# Tuning a nanobody against an acidic surface of SecC

The nanobody covered a largely helical, aspartate-rich surface of the bacterial zinc chelation protein SecC, where charged side chains lay between small hydrophobic patches.

Target sequence: MVKIGRNDPCPCGSGQKYKRCCLPRDEATAAERAAADRAAALVDERSAADAAIHAEDDGLDDASNVVIDLIDAGRLDEAEQAAHDLLERYPQVHDGLERLAMVCAARGDRVRAAEYYRKAADFVHAHADLYDPTMEIYLRRRVTECESPNG

Starting nanobody: QVQLVESGGGLVQAGGSLRLSCAASRREYYILVMAWFRQAPGKEREFVAKIKSYTGKTTYGDSVKGRFTISRDKGKNTVYLQMDSLKPEDTAVYYCAAKARGINSLRGKSYIYWGQGTQVTVSS

This is the structural model for those sequences.
Amino acid sequence: MVKIGRNDPCPCGSGQKYKRCCLPRDEATAAERAAADRAAALVDERSAADAAIHAEDDGLDDASNVVIDLIDAGRLDEAEQAAHDLLERYPQVHDGLERLAMVCAARGDRVRAAEYYRKAADFVHAHADLYDPTMEIYLRRRVTECESPNG
Amino acid sequence: QVQLVESGGGLVQAGGSLRLSCAASRREYYILVMAWFRQAPGKEREFVAKIKSYTGKTTYGDSVKGRFTISRDKGKNTVYLQMDSLKPEDTAVYYCAAKARGINSLRGKSYIYWGQGTQVTVSS
Repeated sequence: MVKIGRNDPCPCGSGQKYKRCCLPRDEATAAERAAADRAAALVDERSAADAAIHAEDDGLDDASNVVIDLIDAGRLDEAEQAAHDLLERYPQVHDGLERLAMVCAARGDRVRAAEYYRKAADFVHAHADLYDPTMEIYLRRRVTECESPNG
Repeated sequence: QVQLVESGGGLVQAGGSLRLSCAASRREYYILVMAWFRQAPGKEREFVAKIKSYTGKTTYGDSVKGRFTISRDKGKNTVYLQMDSLKPEDTAVYYCAAKARGINSLRGKSYIYWGQGTQVTVSS
């Protein structure tokens, strides 16, 4: 660590005292670094809080999103199997039923898609302690869209 | 965005009890976990309790285990923190947090949302 006195010759080679040459810029740079360090510390603190909430994560988000990935890739047989696995592993949430509806919709099977969306809506209705009412409204709208000729 | 509204904070004497509430009032989100954190002046934010919405599993920080109870209201996105046997060291701002995901088939991970906090002061 190099310590430069305010009255020392400036290290830039100008021949002026440090305080009259580079010191103001170096102080500004140090202030910017200190602000960046404080910002990084705040991000780390939030990360620790996130870890406490995520401890013992059960994989629901990843499993649910895998079905969407497979649908987007056109791998519908794999998507259907993943959706059934999702339903079996997480029977306490609507995700598996909704993903089965999405697979059916991607196949063009509007009748089966509507049936699975209806089952998901019924599930949400029966578990109002877990779901905001807008979830059921959304799922019932999907049923109507599957049954609509203009849908 | 999930909006979280805490209530029930206040001043209480040591040995007393308080019950905090947190209402999650945002449409189009599915709540996976609700949690309480606290932060005393000059200290880092500390985990207090969490409850996984669809299993009901609860987890507590070591400093509050046996004294605090987290629970949820059936039929509502509301979580409670029952605080018994309060000590002066429980004095802090208490924050509600929720891990939530959008309901409309949008791709994405759950995110953590925070309330504004409610002050709890325990006098000796």

Residues are numbered sequentially along each chain, without an antibody numbering scheme. Every structure and outcome here came from computation, not from an assay.

At the start, the binder's framework residues Phe37, Phe47 and Trp114 lay against the target helix bearing Ala49, Ala52 and Ile53. CDR1 reached the target's Tyr131 and Thr134, CDR2 met Glu56 and Asp58, and CDR3 paired with Asp61, Asp69, Asp72 and Asp95. Each candidate was built on, and compared with, the best design so far, called the template.

## 1. Serine 105 to lysine

Mutating serine 105 to lysine in CDR3 left predicted affinity about the same. Neither side chain held a steady contact with the target, so the added charge apparently found no partner. The starting design remained the template.

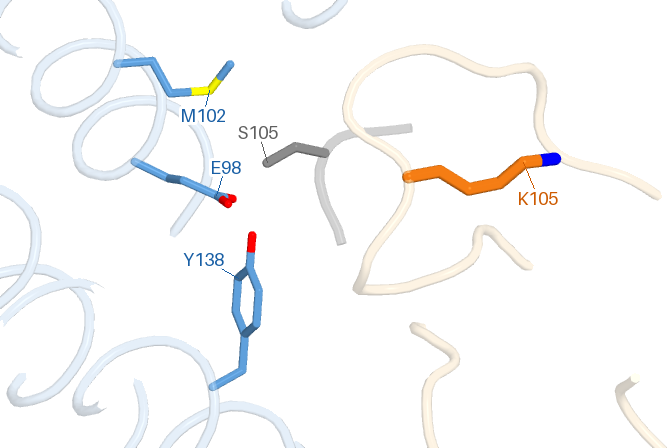
Serine 105 to lysine near target Glu98, Met102 and Tyr138, with the old side chain gray, the new one orange and target residues blue. Only one of the repeated predictions is pictured each time, with dashes for its possible hydrogen bonds; the text follows the consensus of the predictions, so the two can differ.

## 2. Serine 105 to arginine

Changing serine 105 to arginine was predicted to be tolerated, without benefit. Unlike serine, arginine formed a salt bridge with target Asp37, and binder Arg26 gained contacts with target Leu130 and Tyr131. These additions did not translate into a predicted gain, and the mutation was dropped.

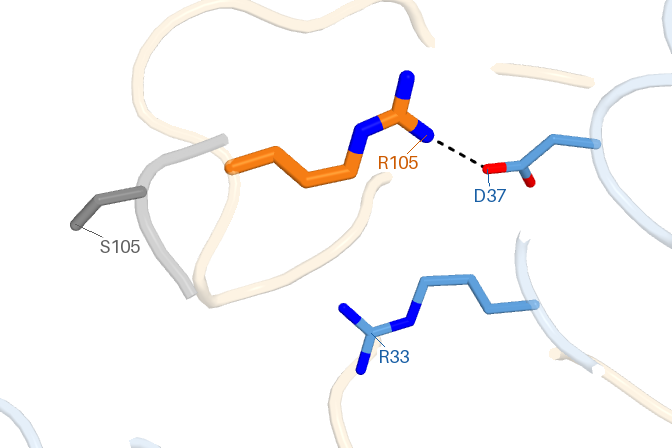
Serine 105 to arginine near target Arg33 and Asp37, with the old binder laid onto the new pose.

## 3. Tyrosine 54 to arginine, arginine 101 to leucine

With tyrosine 54 to arginine in CDR2 and arginine 101 to leucine in CDR3, predicted affinity decreased sharply. Tyr54 had hydrogen-bonded to target Asp58 and rested against Leu60 and Val93. Arg101 had formed salt bridges with target Asp61 and Asp95, despite the like charge of target Arg99 nearby. Leucine cannot replace those bridges, but the candidate could not be placed reliably, and either mutation may have contributed.

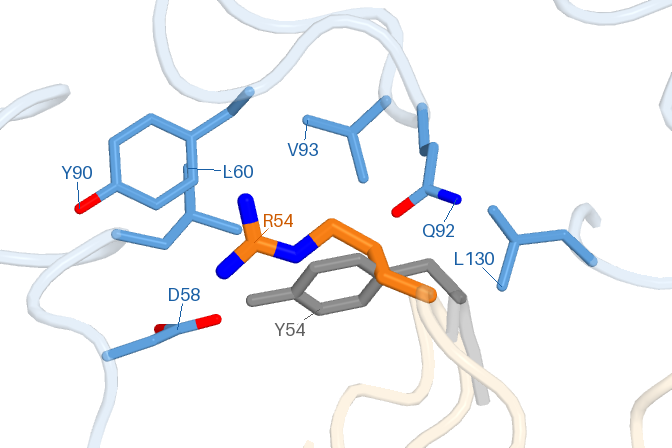
Tyrosine 54 to arginine, overlaid on the template's pose, near target Asp58, Leu60 and Val93.

## 4. Tyrosine 54 to valine

Predicted binding was essentially unchanged by tyrosine 54 to valine. Valine gave up the hydrogen bond to target Asp58 and met Gln92 and Leu130 as the binder shifted. Salt bridges from binder Lys52 and Lys57 disappeared, while binder Arg45 paired with target Asp50 and binder Leu32 and Val33 found new packing. Gains plausibly offset losses, and the template kept its tyrosine.

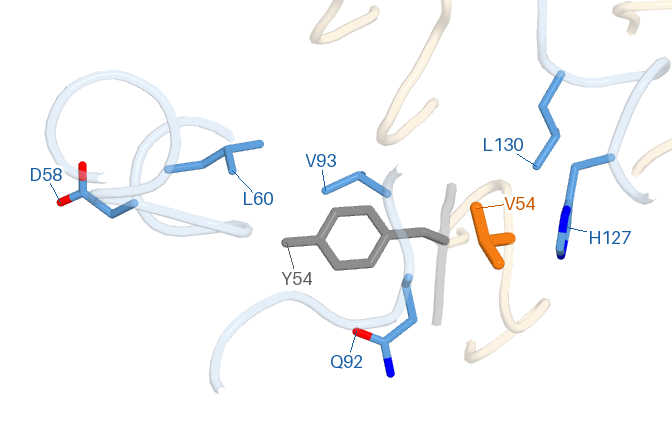
Tyrosine 54 to valine near target Asp58, Gln92 and Leu130.

## 5. Tyrosine 54 to isoleucine, isoleucine 112 to glutamine

Combining tyrosine 54 to isoleucine with isoleucine 112 to glutamine was predicted to be severely damaging. No dependable binding arrangement emerged. In the template, CDR3's Ile112 had nestled against target Asp50, Ile53 and His54. Since the similar valine was tolerated at position 54, a polar glutamine on this patch is the likelier cause, although it was never tried alone.

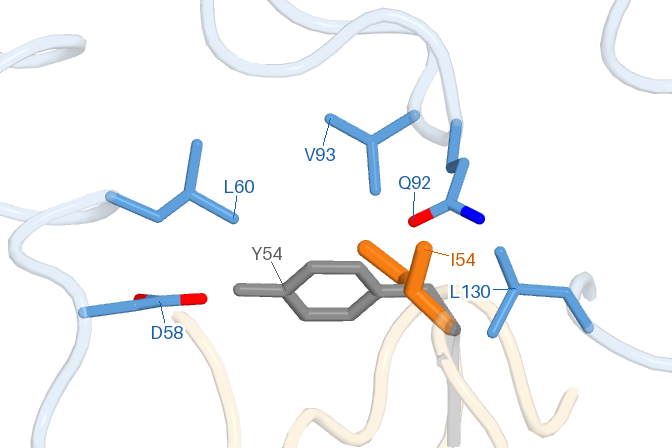
Tyrosine 54 to isoleucine, overlaid on the template's pose, near target Asp58, Leu60 and Val93.

## 6. Leucine 32 to tyrosine, lysine 50 to arginine

Leucine 32 to tyrosine in CDR1 and lysine 50 to arginine in CDR2 were together predicted to be neutral. Where leucine had only grazed the target, Tyr32 leaned on its Leu60 and hydrogen-bonded to Asp95. Arg50 kept a hydrogen bond to the backbone of target Ala52, lost the one to Ala55 and paired with Glu56. Binder Lys74 also left target Asp129. The exchange appeared even, and neither mutation was kept.

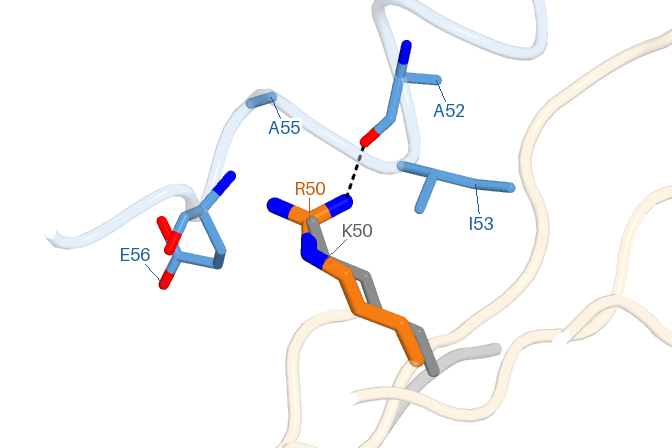
Lysine 50 to arginine near target Ala52, Ala55 and Glu56.

## 7. Serine 105 to proline

Mutating serine 105 to proline made no appreciable difference to predicted binding. Proline reached target Tyr138, and binder Arg26 engaged target Leu130 and Tyr131, but binder Tyr54 slipped off target Leu60. Position 105 seemed permissive, accepting both long cations and a rigid ring. The template stayed as it was.

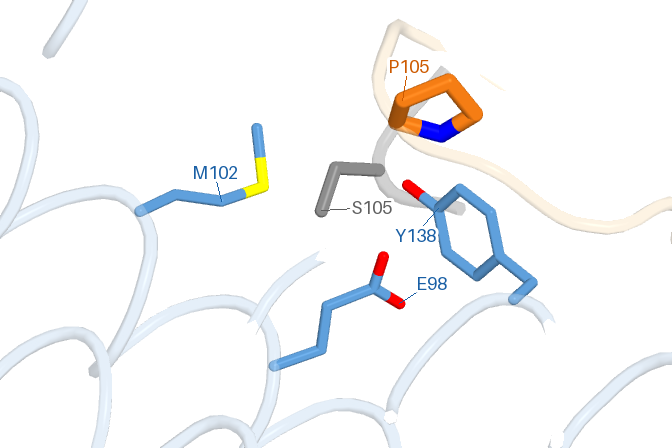
Serine 105 to proline near target Glu98, Met102 and Tyr138.

## 8. Lysine 99 to leucine, asparagine 104 to glycine

Predicted affinity increased with lysine 99 to leucine and asparagine 104 to glycine, both in CDR3. Leucine covered target Ile53 and His54 as lysine had, perhaps avoiding the cost of partly burying a charge. Glycine surrendered most of asparagine's contact with target Tyr138, and binder Arg26 gained a hydrogen bond to the backbone of target Leu130. The two mutations' contributions could not be separated, and both entered the new template.

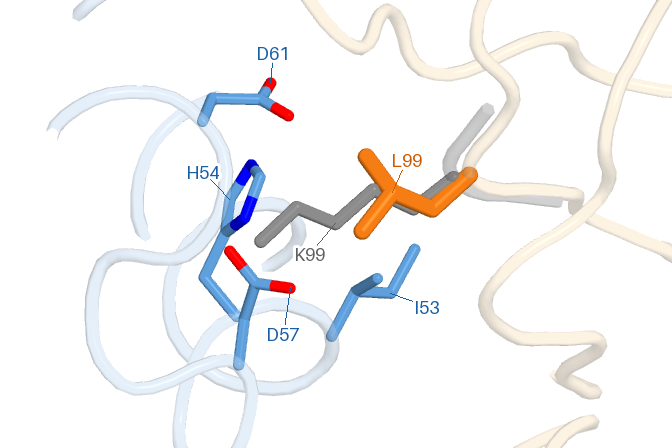
Lysine 99 to leucine near target Ile53 and His54.

## 9. Arginine 101 to histidine

Changing arginine 101 to histidine was predicted to impair binding. Arginine had bridged target Asp61 and Asp95, whereas histidine only brushed Asp61. Being shorter and mostly uncharged, histidine was probably a poor partner for these carboxylates, and the template retained arginine.

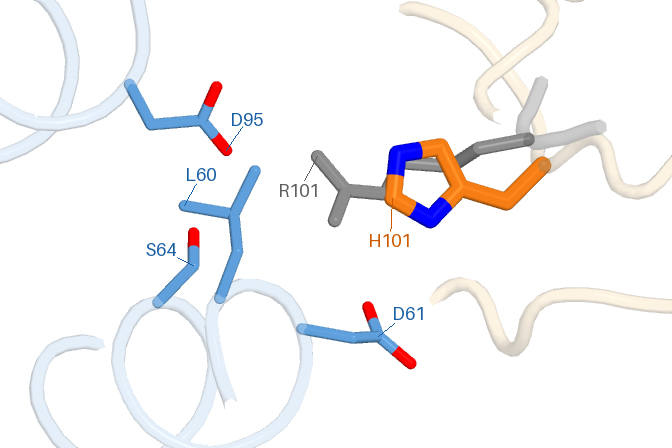
Arginine 101 to histidine near target Asp61 and Asp95.

## 10. Arginine 26 to serine, isoleucine 103 to proline

Predicted binding was weaker after arginine 26 to serine in CDR1 and isoleucine 103 to proline in CDR3. Serine lost arginine's hold on target Leu130 and Tyr131 and scarcely reached Asp132. Proline stayed against target Tyr138 but gave up Thr134 and Met135. New CDR3 hydrogen bonds to target Arg99 and Tyr138 apparently did not compensate, and the pair was discarded.

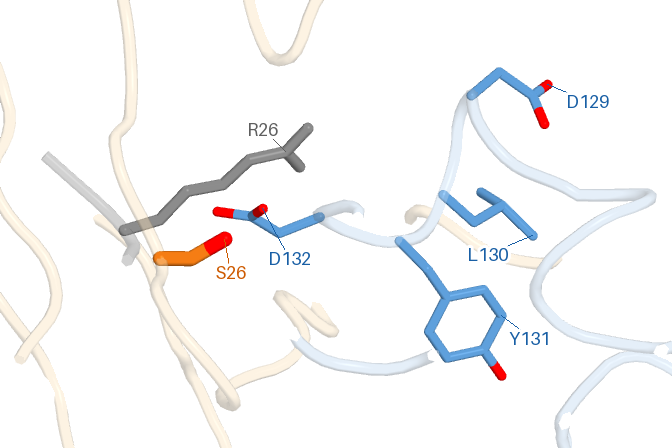
Arginine 26 to serine near target Leu130, Tyr131 and Asp132.

## 11. Glutamate 28 to aspartate, glycine 108 to proline

Glutamate 28 to aspartate in CDR1, with glycine 108 to proline in CDR3, greatly decreased predicted affinity. The backbones of Glu28 and Gly108 had hydrogen-bonded to target Thr134 and Asn65, respectively. Proline lacks an amide hydrogen and restricts backbone shape, so it may have disrupted the Asn65 contact, but the modelled complex was too uncertain to show this.

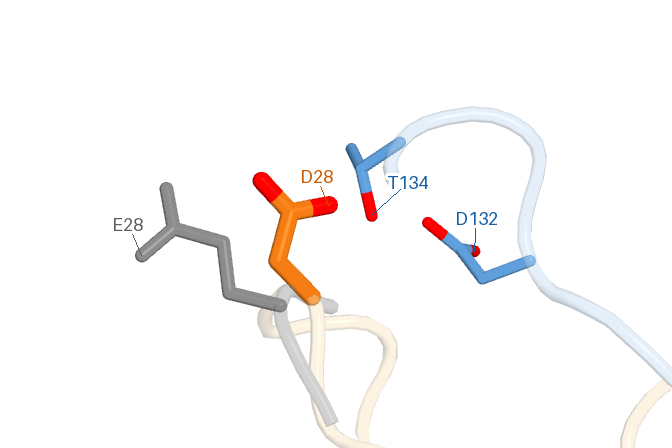
Glutamate 28 to aspartate, overlaid on the template's pose, near target Asp132 and Thr134.

## 12. Tyrosine 30 to leucine, glycine 108 to proline

Pairing tyrosine 30 to leucine in CDR1 with glycine 108 to proline made predicted binding far weaker. Tyr30 had lain against target Tyr131, and the candidate had no trustworthy placement to compare. Two large losses sharing Pro108 cast suspicion on the proline, without clearing either accompanying mutation.

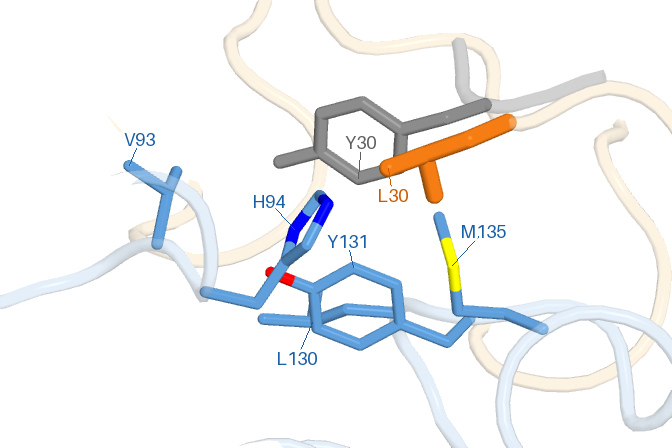
Tyrosine 30 to leucine, overlaid on the template's pose, near target His94, Tyr131 and Met135.

## 13. Lysine 50 to glutamate, tyrosine 54 to histidine

Lysine 50 to glutamate plus tyrosine 54 to histidine was predicted to impair binding severely, leaving the binder's position unresolved. In the template, Lys50 had donated hydrogen bonds to the backbone of target Ala52 and Ile53, while Tyr54 sat against target Gln92 and Val93. Glutamate cannot donate those bonds and would probably be repelled by this acidic surface, though histidine may also have mattered.

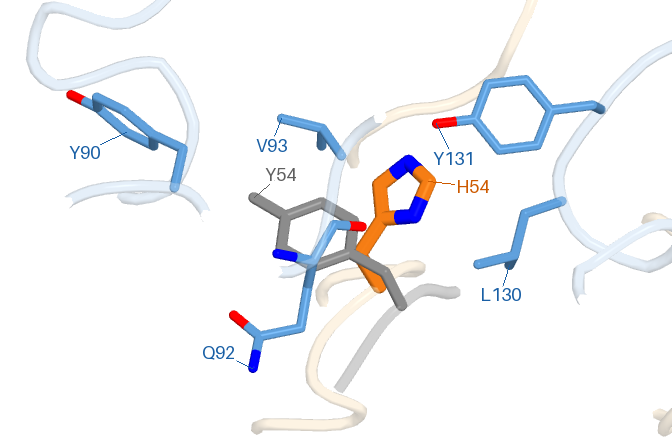
Tyrosine 54 to histidine near target Gln92, Val93 and Leu130.

## 14. Tyrosine 30 to phenylalanine, serine 53 to leucine

With tyrosine 30 to phenylalanine in CDR1 and serine 53 to leucine in CDR2, predicted affinity increased greatly. Tyrosine had rested on target Tyr131 alone, whereas phenylalanine also met Val93, His94 and Met135. Position 53 only skimmed target Leu130 before and after, and framework Arg72 regained a salt bridge with target Asp129. Losing the hydroxyl plausibly let the ring settle into a largely nonpolar pocket, although neither mutation was isolated. This candidate became the template.

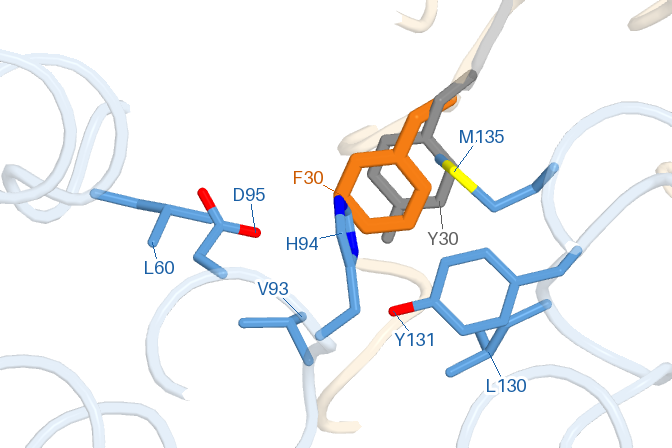
Tyrosine 30 to phenylalanine near target Val93, His94, Tyr131 and Met135.

## 15. Lysine 109 to glutamate

Mutating lysine 109 to glutamate in CDR3 was predicted to be advantageous, and it was kept. Both side chains made only marginal contact with target Asp61, so the contacts do not explain the gain.

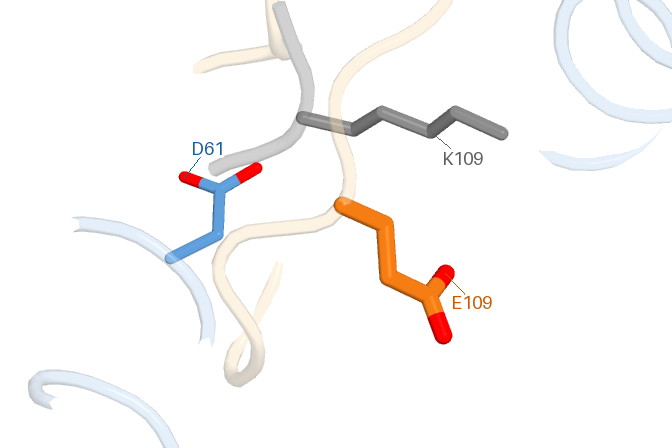
Lysine 109 to glutamate near target Asp61.

## What this target wants from a binder

Candidate 15 was the best design, with far stronger predicted binding than the start. It carried Phe30, Leu53, Leu99, Gly104 and Glu109.

Final nanobody: QVQLVESGGGLVQAGGSLRLSCAASRREYFILVMAWFRQAPGKEREFVAKIKLYTGKTTYGDSVKGRFTISRDKGKNTVYLQMDSLKPEDTAVYYCAALARGIGSLRGESYIYWGQGTQVTVSS

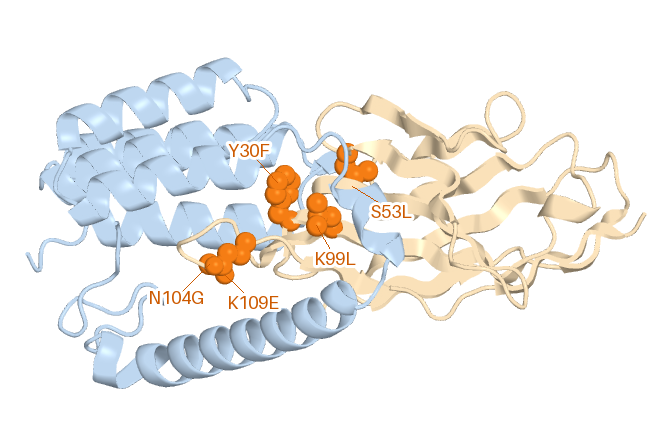
The final complex, with the target pale blue, the binder pale orange and side chains that differ from the start as orange spheres.

The predictions favor nonpolar side chains on two patches: binder Phe30 among target Val93, His94, Tyr131 and Met135, and binder Leu99 and Ile112, alongside Phe37, around target Ile53. They also favor precisely placed cations, most clearly binder Arg101 between target Asp61 and Asp95, and probably Lys50 against the target backbone. The best design also kept Arg26 and Ile103 on the target's Leu130 to Met135 stretch, and Arg107, never varied, on target Asp69 and Asp72.

Extra positive charge was not a general remedy, since it brought no predicted gain at position 105 and glutamate was preferred to lysine at 109. The predictions argue against histidine or other replacements that lose Arg101's salt bridges. More tentatively, because the evidence came from paired mutations, they disfavor an acid at position 50, a polar residue at 112 and proline in place of Gly108.